A phenylalanine near the C terminus, together with a nearby leucine, forms a hydrophobic patch on a winged helix-turn-helix domain-containing protein from Lactococcus. This protein is the target, and the binder is an antibody Fv, numbered sequentially along each chain. Every structure and outcome here is computed, with effects judged by how a prediction rates the interface and nothing measured in a laboratory.

Target sequence: MIKRGDEMPKISQSERILQFIKEKGSITRLQAANEIGAFELSARIVELEREGYLFLKEPIKVKNRYGDTVRVVRYSLFGE

Starting design: VH: EVQLVQSGAEVKKPGESLKISCKGSGYTVIKHGRGWVRQMPGKGLEWMGIIALIILKTKYSPSFQGQVTISADKSITTAYLQWSSLKASDTAMYYCARRMTLNGFGLDHWGQGTLVTVSS VL: DIVMTQTPLSSPVTLGQPASISCRSSQSKLSVEGINQLYWLQQRPGQPPRLLIYEASNRFSGVPDRFSGSGAGTDFTLKISRVEAEDVGVYYCMQGVTFPVTFGGGTKVEIK

Computed backbone of the complex, before any changes:
């Protein structure tokens, strides 16, 4: 995430995930991929947990664009 | 060495307020949430809630929501458990515990406990 | 809330003999990313709880190898292969997968 010798001012995927949750209340793997381009949401959540963030992880069922029911985890932060 | 040191025992009367403390040292404090657990005399363990120190946000057990306040100071090293008006039924041992940084909400290090006695 | 049910409530054991403590959850999904969020705590008389086993089967630092955890789904077991006098106390299972975090009712291990 932080590179030595290089200045990387862009927002990391982990930071974008935190911003998304603050704005929308929660995030799923599908939203992370579609809205942020983050294809490894669970890995990013683990990284954030190692920094001290605590997540509510709720298994939910949603419909995909084909109408199929799929199981995903909905992640939200404490406070709401 | 990881340490959680709690404030000393308290003897109170019903209706009084109380704030007890739990100071963490020997580790990167902000990375570990701080939980509180009640043990009534002769009884088992009850999870009261946890504070995520990096964002200073708390999640309470439904049984304790609105009954206590969990907070932390600006330095984040000390977490607090607080009652605005104690009841005799609050007589118990109160433990603070550190959340592991792994998946889930495991509690890996525990304070020595604070005995709170509330009697008329 | 996930209910954690421990059996037995009391386990009197002869020194040097094994002890086995069962913990059953009311819900079958105690895992996050395939890792069970089931923990075992020991509380010696007059002492705070201490962590023995995390993630169902991993011994915490400083825990003797006579303690082992196993299980999956709804059924989990803590075993003490050879009970020593210092093992007297109450043992609790705990789920850490969802809020509220919940504990089993405890199992008292004592020397007979």

At the outset, heavy I50, A52 and F105 each touch both patch residues, target L54 and F78. Heavy K57, heavy K59 and light F99 also surround target F78, while heavy R99 meets target L54. Heavy I54 and I55 lie against the adjoining loop, and heavy K31 forms a salt bridge with target E51. This Fv is the first working design, and a variant replaces it only by scoring higher.

Round 1 makes heavy F105I, and the modelled interface deteriorates. The CDR-H3 phenylalanine rests against target L54 and F78, whereas the isoleucine variant cannot be placed reliably. A branched aliphatic side chain probably cannot reproduce the broad contact of a ring.

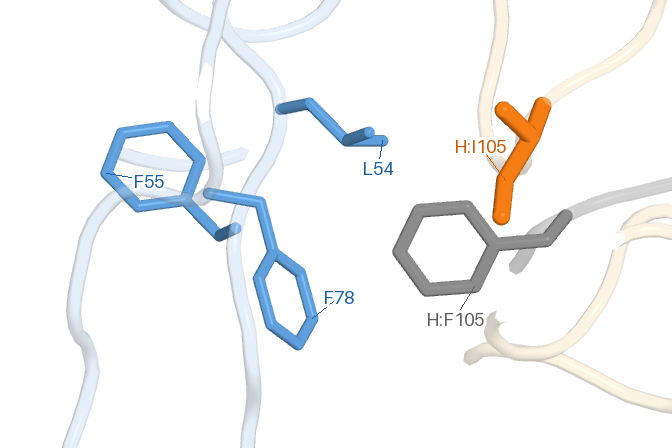
Heavy F105I is shown with target L54, F55 and F78, with the old side chain gray, the new one orange and target residues blue. Throughout, dashed lines are the polar contacts of just the one model drawn; the text follows the consensus of the predictions, so the two can differ.

In round 2, heavy K57L scores level with the working design and is not adopted. Both side chains touch target F78 from CDR-H2, suggesting that the lysine contributes through its hydrocarbon stem, which leucine can imitate.

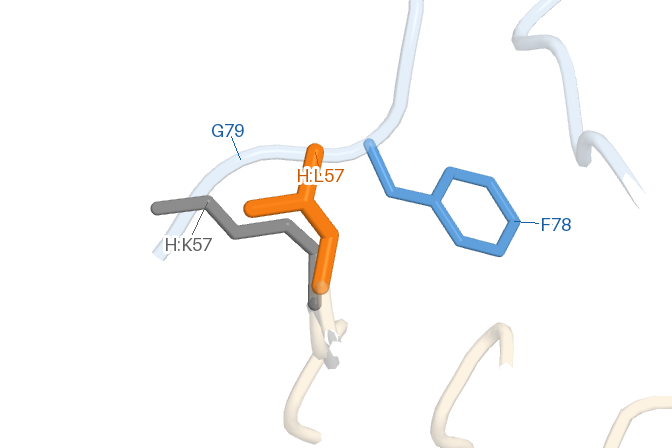
Heavy K57L appears beside target F78 and G79.

Round 3 tries light K29R, and predicted affinity is essentially unchanged. The CDR-L1 lysine has no consistent partner. Arginine brings its positive charge near target R71, while light E33 gains a contact with target S42. These effects may cancel or may both be minor, and the lysine stays.

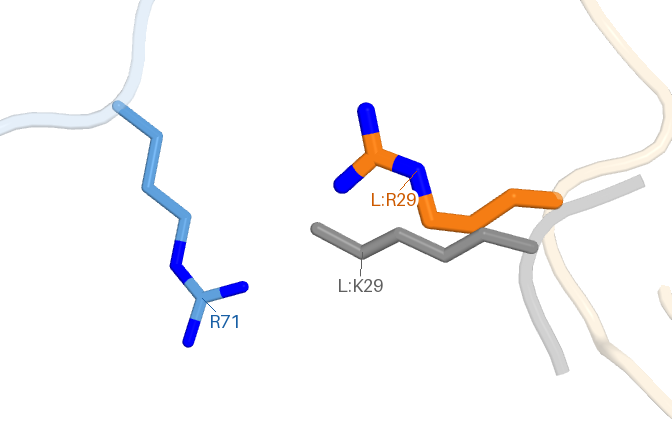
Light K29R is drawn with target R71.

Round 4 combines heavy I54W with light F99I, a pair expected to reduce affinity. The CDR-H2 isoleucine lies against target G52 and Y53, and the CDR-L3 phenylalanine against target L56 and F78. The variant has no dependable binding arrangement, and the effect of adding bulk at one site cannot be separated from that of removing a ring at the other.

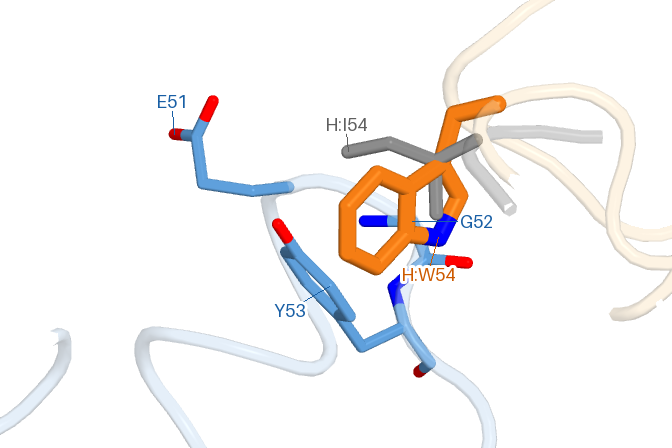
Heavy I54W, overlaid on the earlier design's pose, is shown with target E51, G52 and Y53.

Heavy F105N, in round 5, scores below the working design. A small polar amide replaces the ring that covers target L54 and F78, and the placement of the Fv becomes uncertain. Since both isoleucine and asparagine fall short, the size or flat shape of phenylalanine appears to matter.

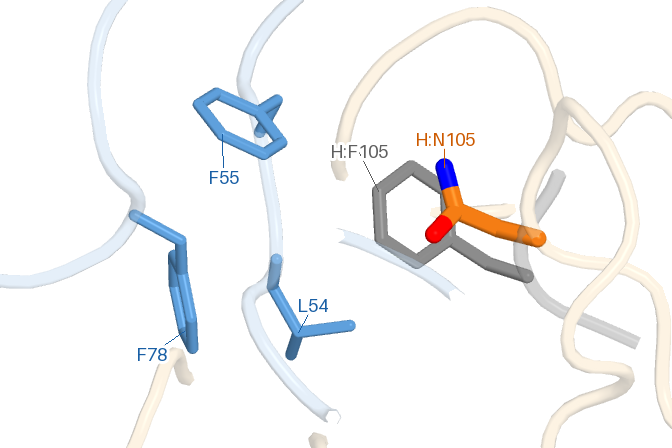
Heavy F105N appears with target L54, F55 and F78.

Round 6 pairs heavy N103H with light E33L, and the modelled interface deteriorates. The CDR-H3 asparagine only grazes target V46, E49 and K57, as the CDR-L1 glutamate does target S42 and Y75. No trustworthy pose emerges for the variant, and such faint original contacts do not explain the loss.

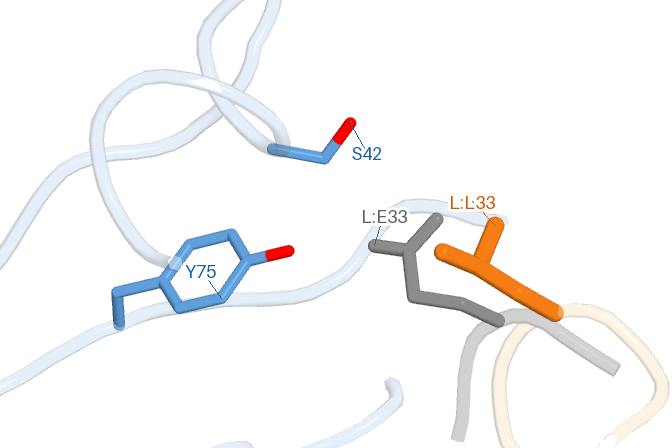
Light E33L, superimposed on the earlier design's pose, is drawn with target S42 and Y75.

Round 7 introduces heavy R99K and heavy N103S, which together are expected to enhance affinity. In CDR-H3, lysine preserves the arginine's contact with target L54, while serine gives up the asparagine's marginal contacts and has no steady partner in this model. Smaller side chains may let the loop settle more easily, but this round cannot apportion the credit. Both mutations enter the working design.

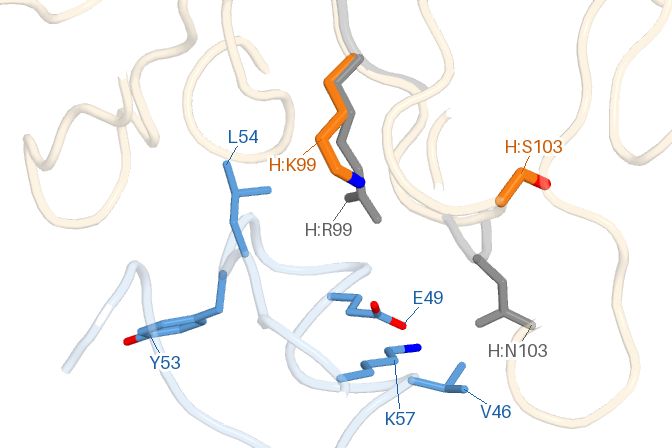
Heavy R99K and N103S are shown with target V46, E49, Y53, L54 and K57.

With light F99P in round 8, the modelled interface improves. The phenylalanine by now touches only target L56, whereas proline reaches both target L56 and F78. Its compact ring restricts the backbone and may hold CDR-L3 in a shape suited to the patch. The mutation is carried forward, although heavy A52 loses contact with target F78 and heavy T101 eases away from target R50.

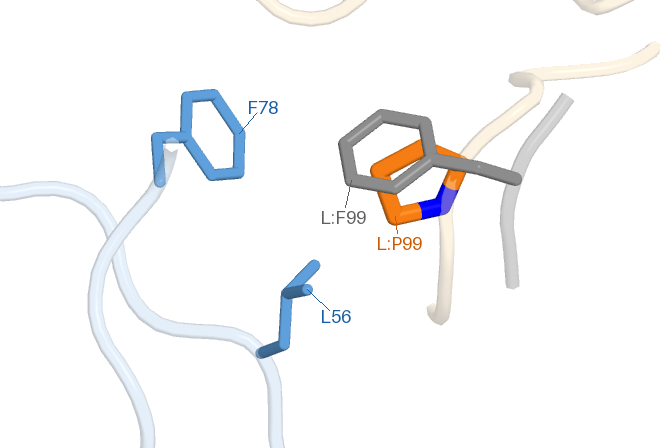
Light F99P appears beside target L56 and F78.

Round 9 tests heavy I54W alone, and it scores far below the working design. Isoleucine fits against target E51, G52 and Y53, but with tryptophan the complex cannot be modelled with confidence. A glycine lets a partner approach the backbone closely, so there is plausibly too little room here for an indole.

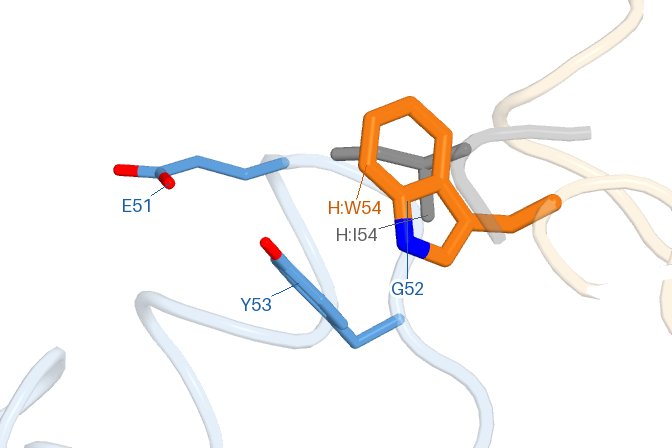
Heavy I54W is drawn with target E51, G52 and Y53.

In round 10, heavy A52K and heavy K59V are together expected to reduce affinity sharply. These CDR-H2 positions contact target L54 and F78, respectively, and the variant finds no reliable placement. A long, charged lysine may crowd the leucine, or valine may be too short to reach the ring; either could account for the result.

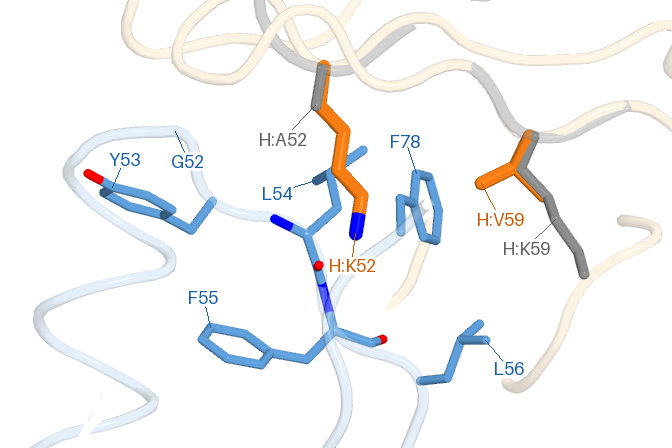
Heavy A52K and K59V, overlaid on the earlier design's pose, appear with target G52, Y53, L54, F55, L56 and F78.

Round 11 makes heavy R34I and heavy T101Q, and the modelled interface deteriorates. In CDR-H3, threonine only brushes target E49 and R50, whereas glutamine lies against target R50 and hydrogen bonds to its backbone. Heavy L102 also gains contacts with target V46, E49 and R50. However, heavy S103 loses a hydrogen bond to target E49 that it makes in the current working design.

Neither residue at heavy position 34 in CDR-H1 touches the target steadily, so any effect there is presumably indirect. The cause remains unresolved, but added contacts evidently do not guarantee a better prediction.

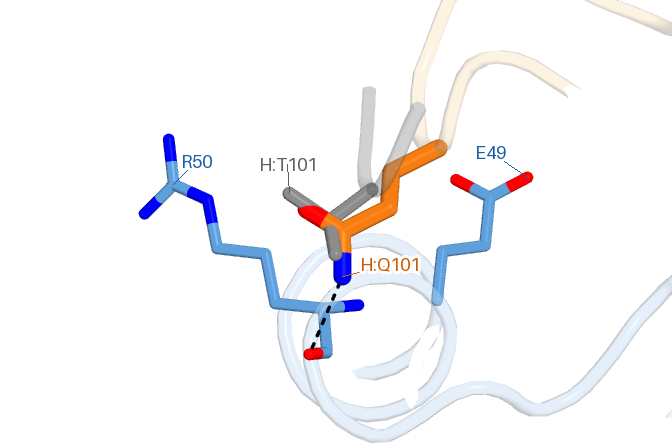
Heavy T101Q is shown beside target E49 and R50.

The reversion heavy S103N, in round 12, scores below the working design. The serine's hydrogen bond to target E49 gives way to a glancing contact, although heavy L102 now touches that glutamate. This single mutation shows that serine is favored in the present background, probably because its short hydroxyl side chain suits the distance to the carboxylate. The separate value of heavy R99K remains unknown.

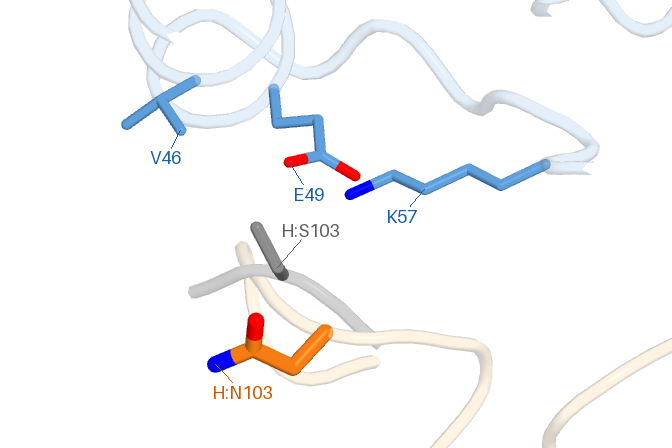
Heavy S103N appears with target V46, E49 and K57.

Round 13 joins heavy K59R to heavy S103D, and the modelled interface deteriorates greatly. Arginine keeps the lysine's contact with target F78 and adds target L56. Aspartate forms a salt bridge with target K57, but puts a negative charge beside target E49, where serine donates a hydrogen bond. Repulsion is a likely cause, though the arginine may share responsibility.

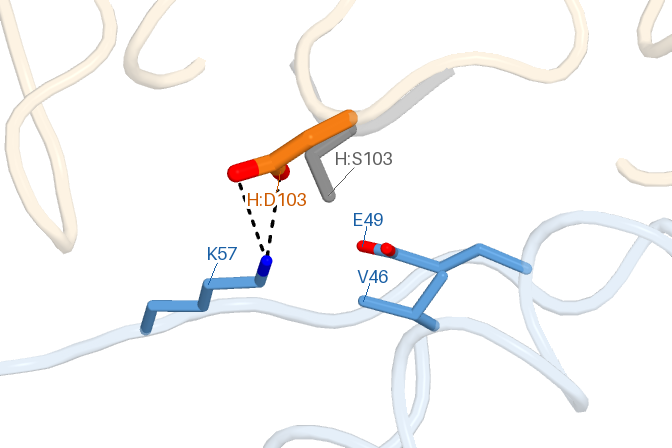
Heavy S103D is drawn with target V46, E49 and K57.

Heavy K31R, in round 14, is expected to reduce affinity. The CDR-H1 arginine retains the salt bridge to target E51 and also touches target R50, while heavy F105 gains target L56. Meanwhile, light K29 approaches the like charge of target R71, and heavy S103 loses its bond to target E49. Even a conservative mutation, it seems, can shift the fit elsewhere.

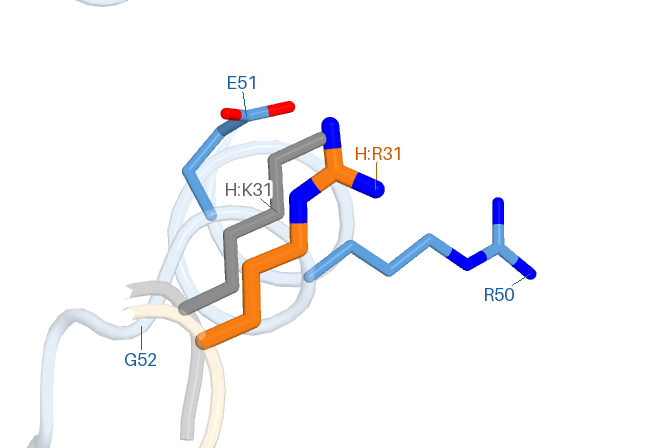
Heavy K31R is shown with target R50, E51 and G52.

Round 15 combines heavy I50M and heavy S103L, and the variant scores below the working design. Methionine in CDR-H2 maintains the isoleucine's contacts with target L54 and F78. Leucine exchanges the hydrogen bond to target E49 for a nonpolar contact with target V46. That exchange is the more visible change, but a poorer methionine fit cannot be excluded.

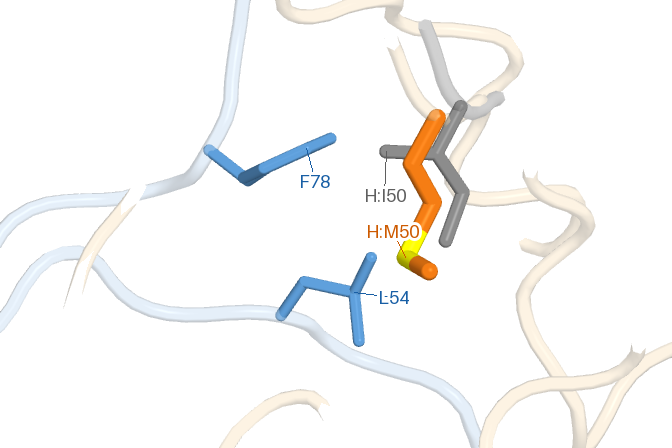
Heavy I50M appears beside target L54 and F78.

In round 16, heavy I55N is expected to enhance affinity. The CDR-H2 isoleucine rests on target Y53, while asparagine only skims target Y53 and L77, and light V32 loses its contact with target K57. The contacts do not explain the gain, though a polar residue may suit a partly exposed edge. The mutation is kept.

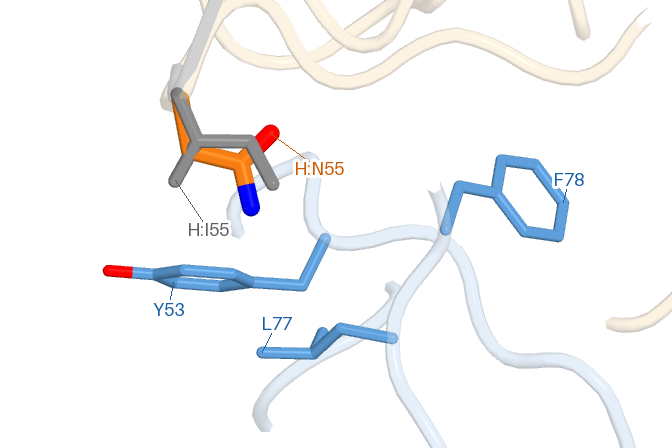
Heavy I55N is drawn with target Y53, L77 and F78.

The best design of the series thus carries heavy I55N, R99K and N103S with light F99P. It scores far above the start, and its interface is predicted with confidence.

Final design: VH: EVQLVQSGAEVKKPGESLKISCKGSGYTVIKHGRGWVRQMPGKGLEWMGIIALINLKTKYSPSFQGQVTISADKSITTAYLQWSSLKASDTAMYYCARKMTLSGFGLDHWGQGTLVTVSS VL: DIVMTQTPLSSPVTLGQPASISCRSSQSKLSVEGINQLYWLQQRPGQPPRLLIYEASNRFSGVPDRFSGSGAGTDFTLKISRVEAEDVGVYYCMQGVTPPVTFGGGTKVEIK

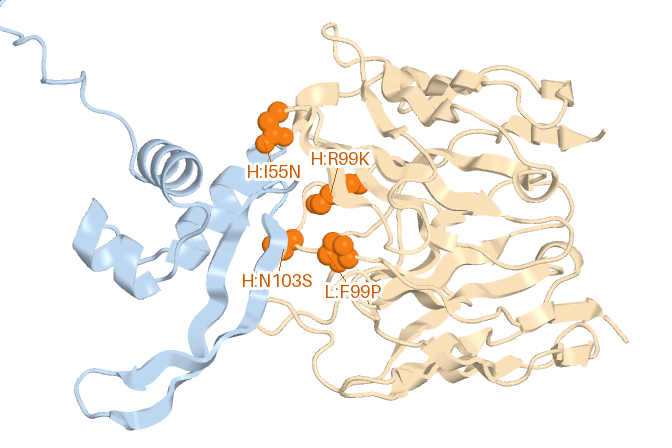
The whole final complex is shown with the target pale blue, the binder pale orange and the side chains that differ from the start as orange spheres.

For this target, the predictions favor close nonpolar packing around its L54 and F78. Heavy I50 spans both, heavy A52 and K99 meet the leucine, and heavy F105, K57 and K59 join light P99 around the phenylalanine. An aromatic ring is preferred at heavy 105 and proline over phenylalanine at light 99, while heavy 57 accepts lysine or leucine. Around this patch, the models favor heavy K31 against target E51, a moderately sized heavy I54 against target G52 and Y53, a polar asparagine at heavy 55, and a small hydrogen bond donor, heavy S103, facing target E49.

They disfavor tryptophan at heavy 54, arginine at heavy 31 and loss of the ring at heavy 105. With less certainty, because the evidence comes from paired mutations, they also argue against a long, charged residue at heavy 52 and an acidic or bulky one at heavy 103.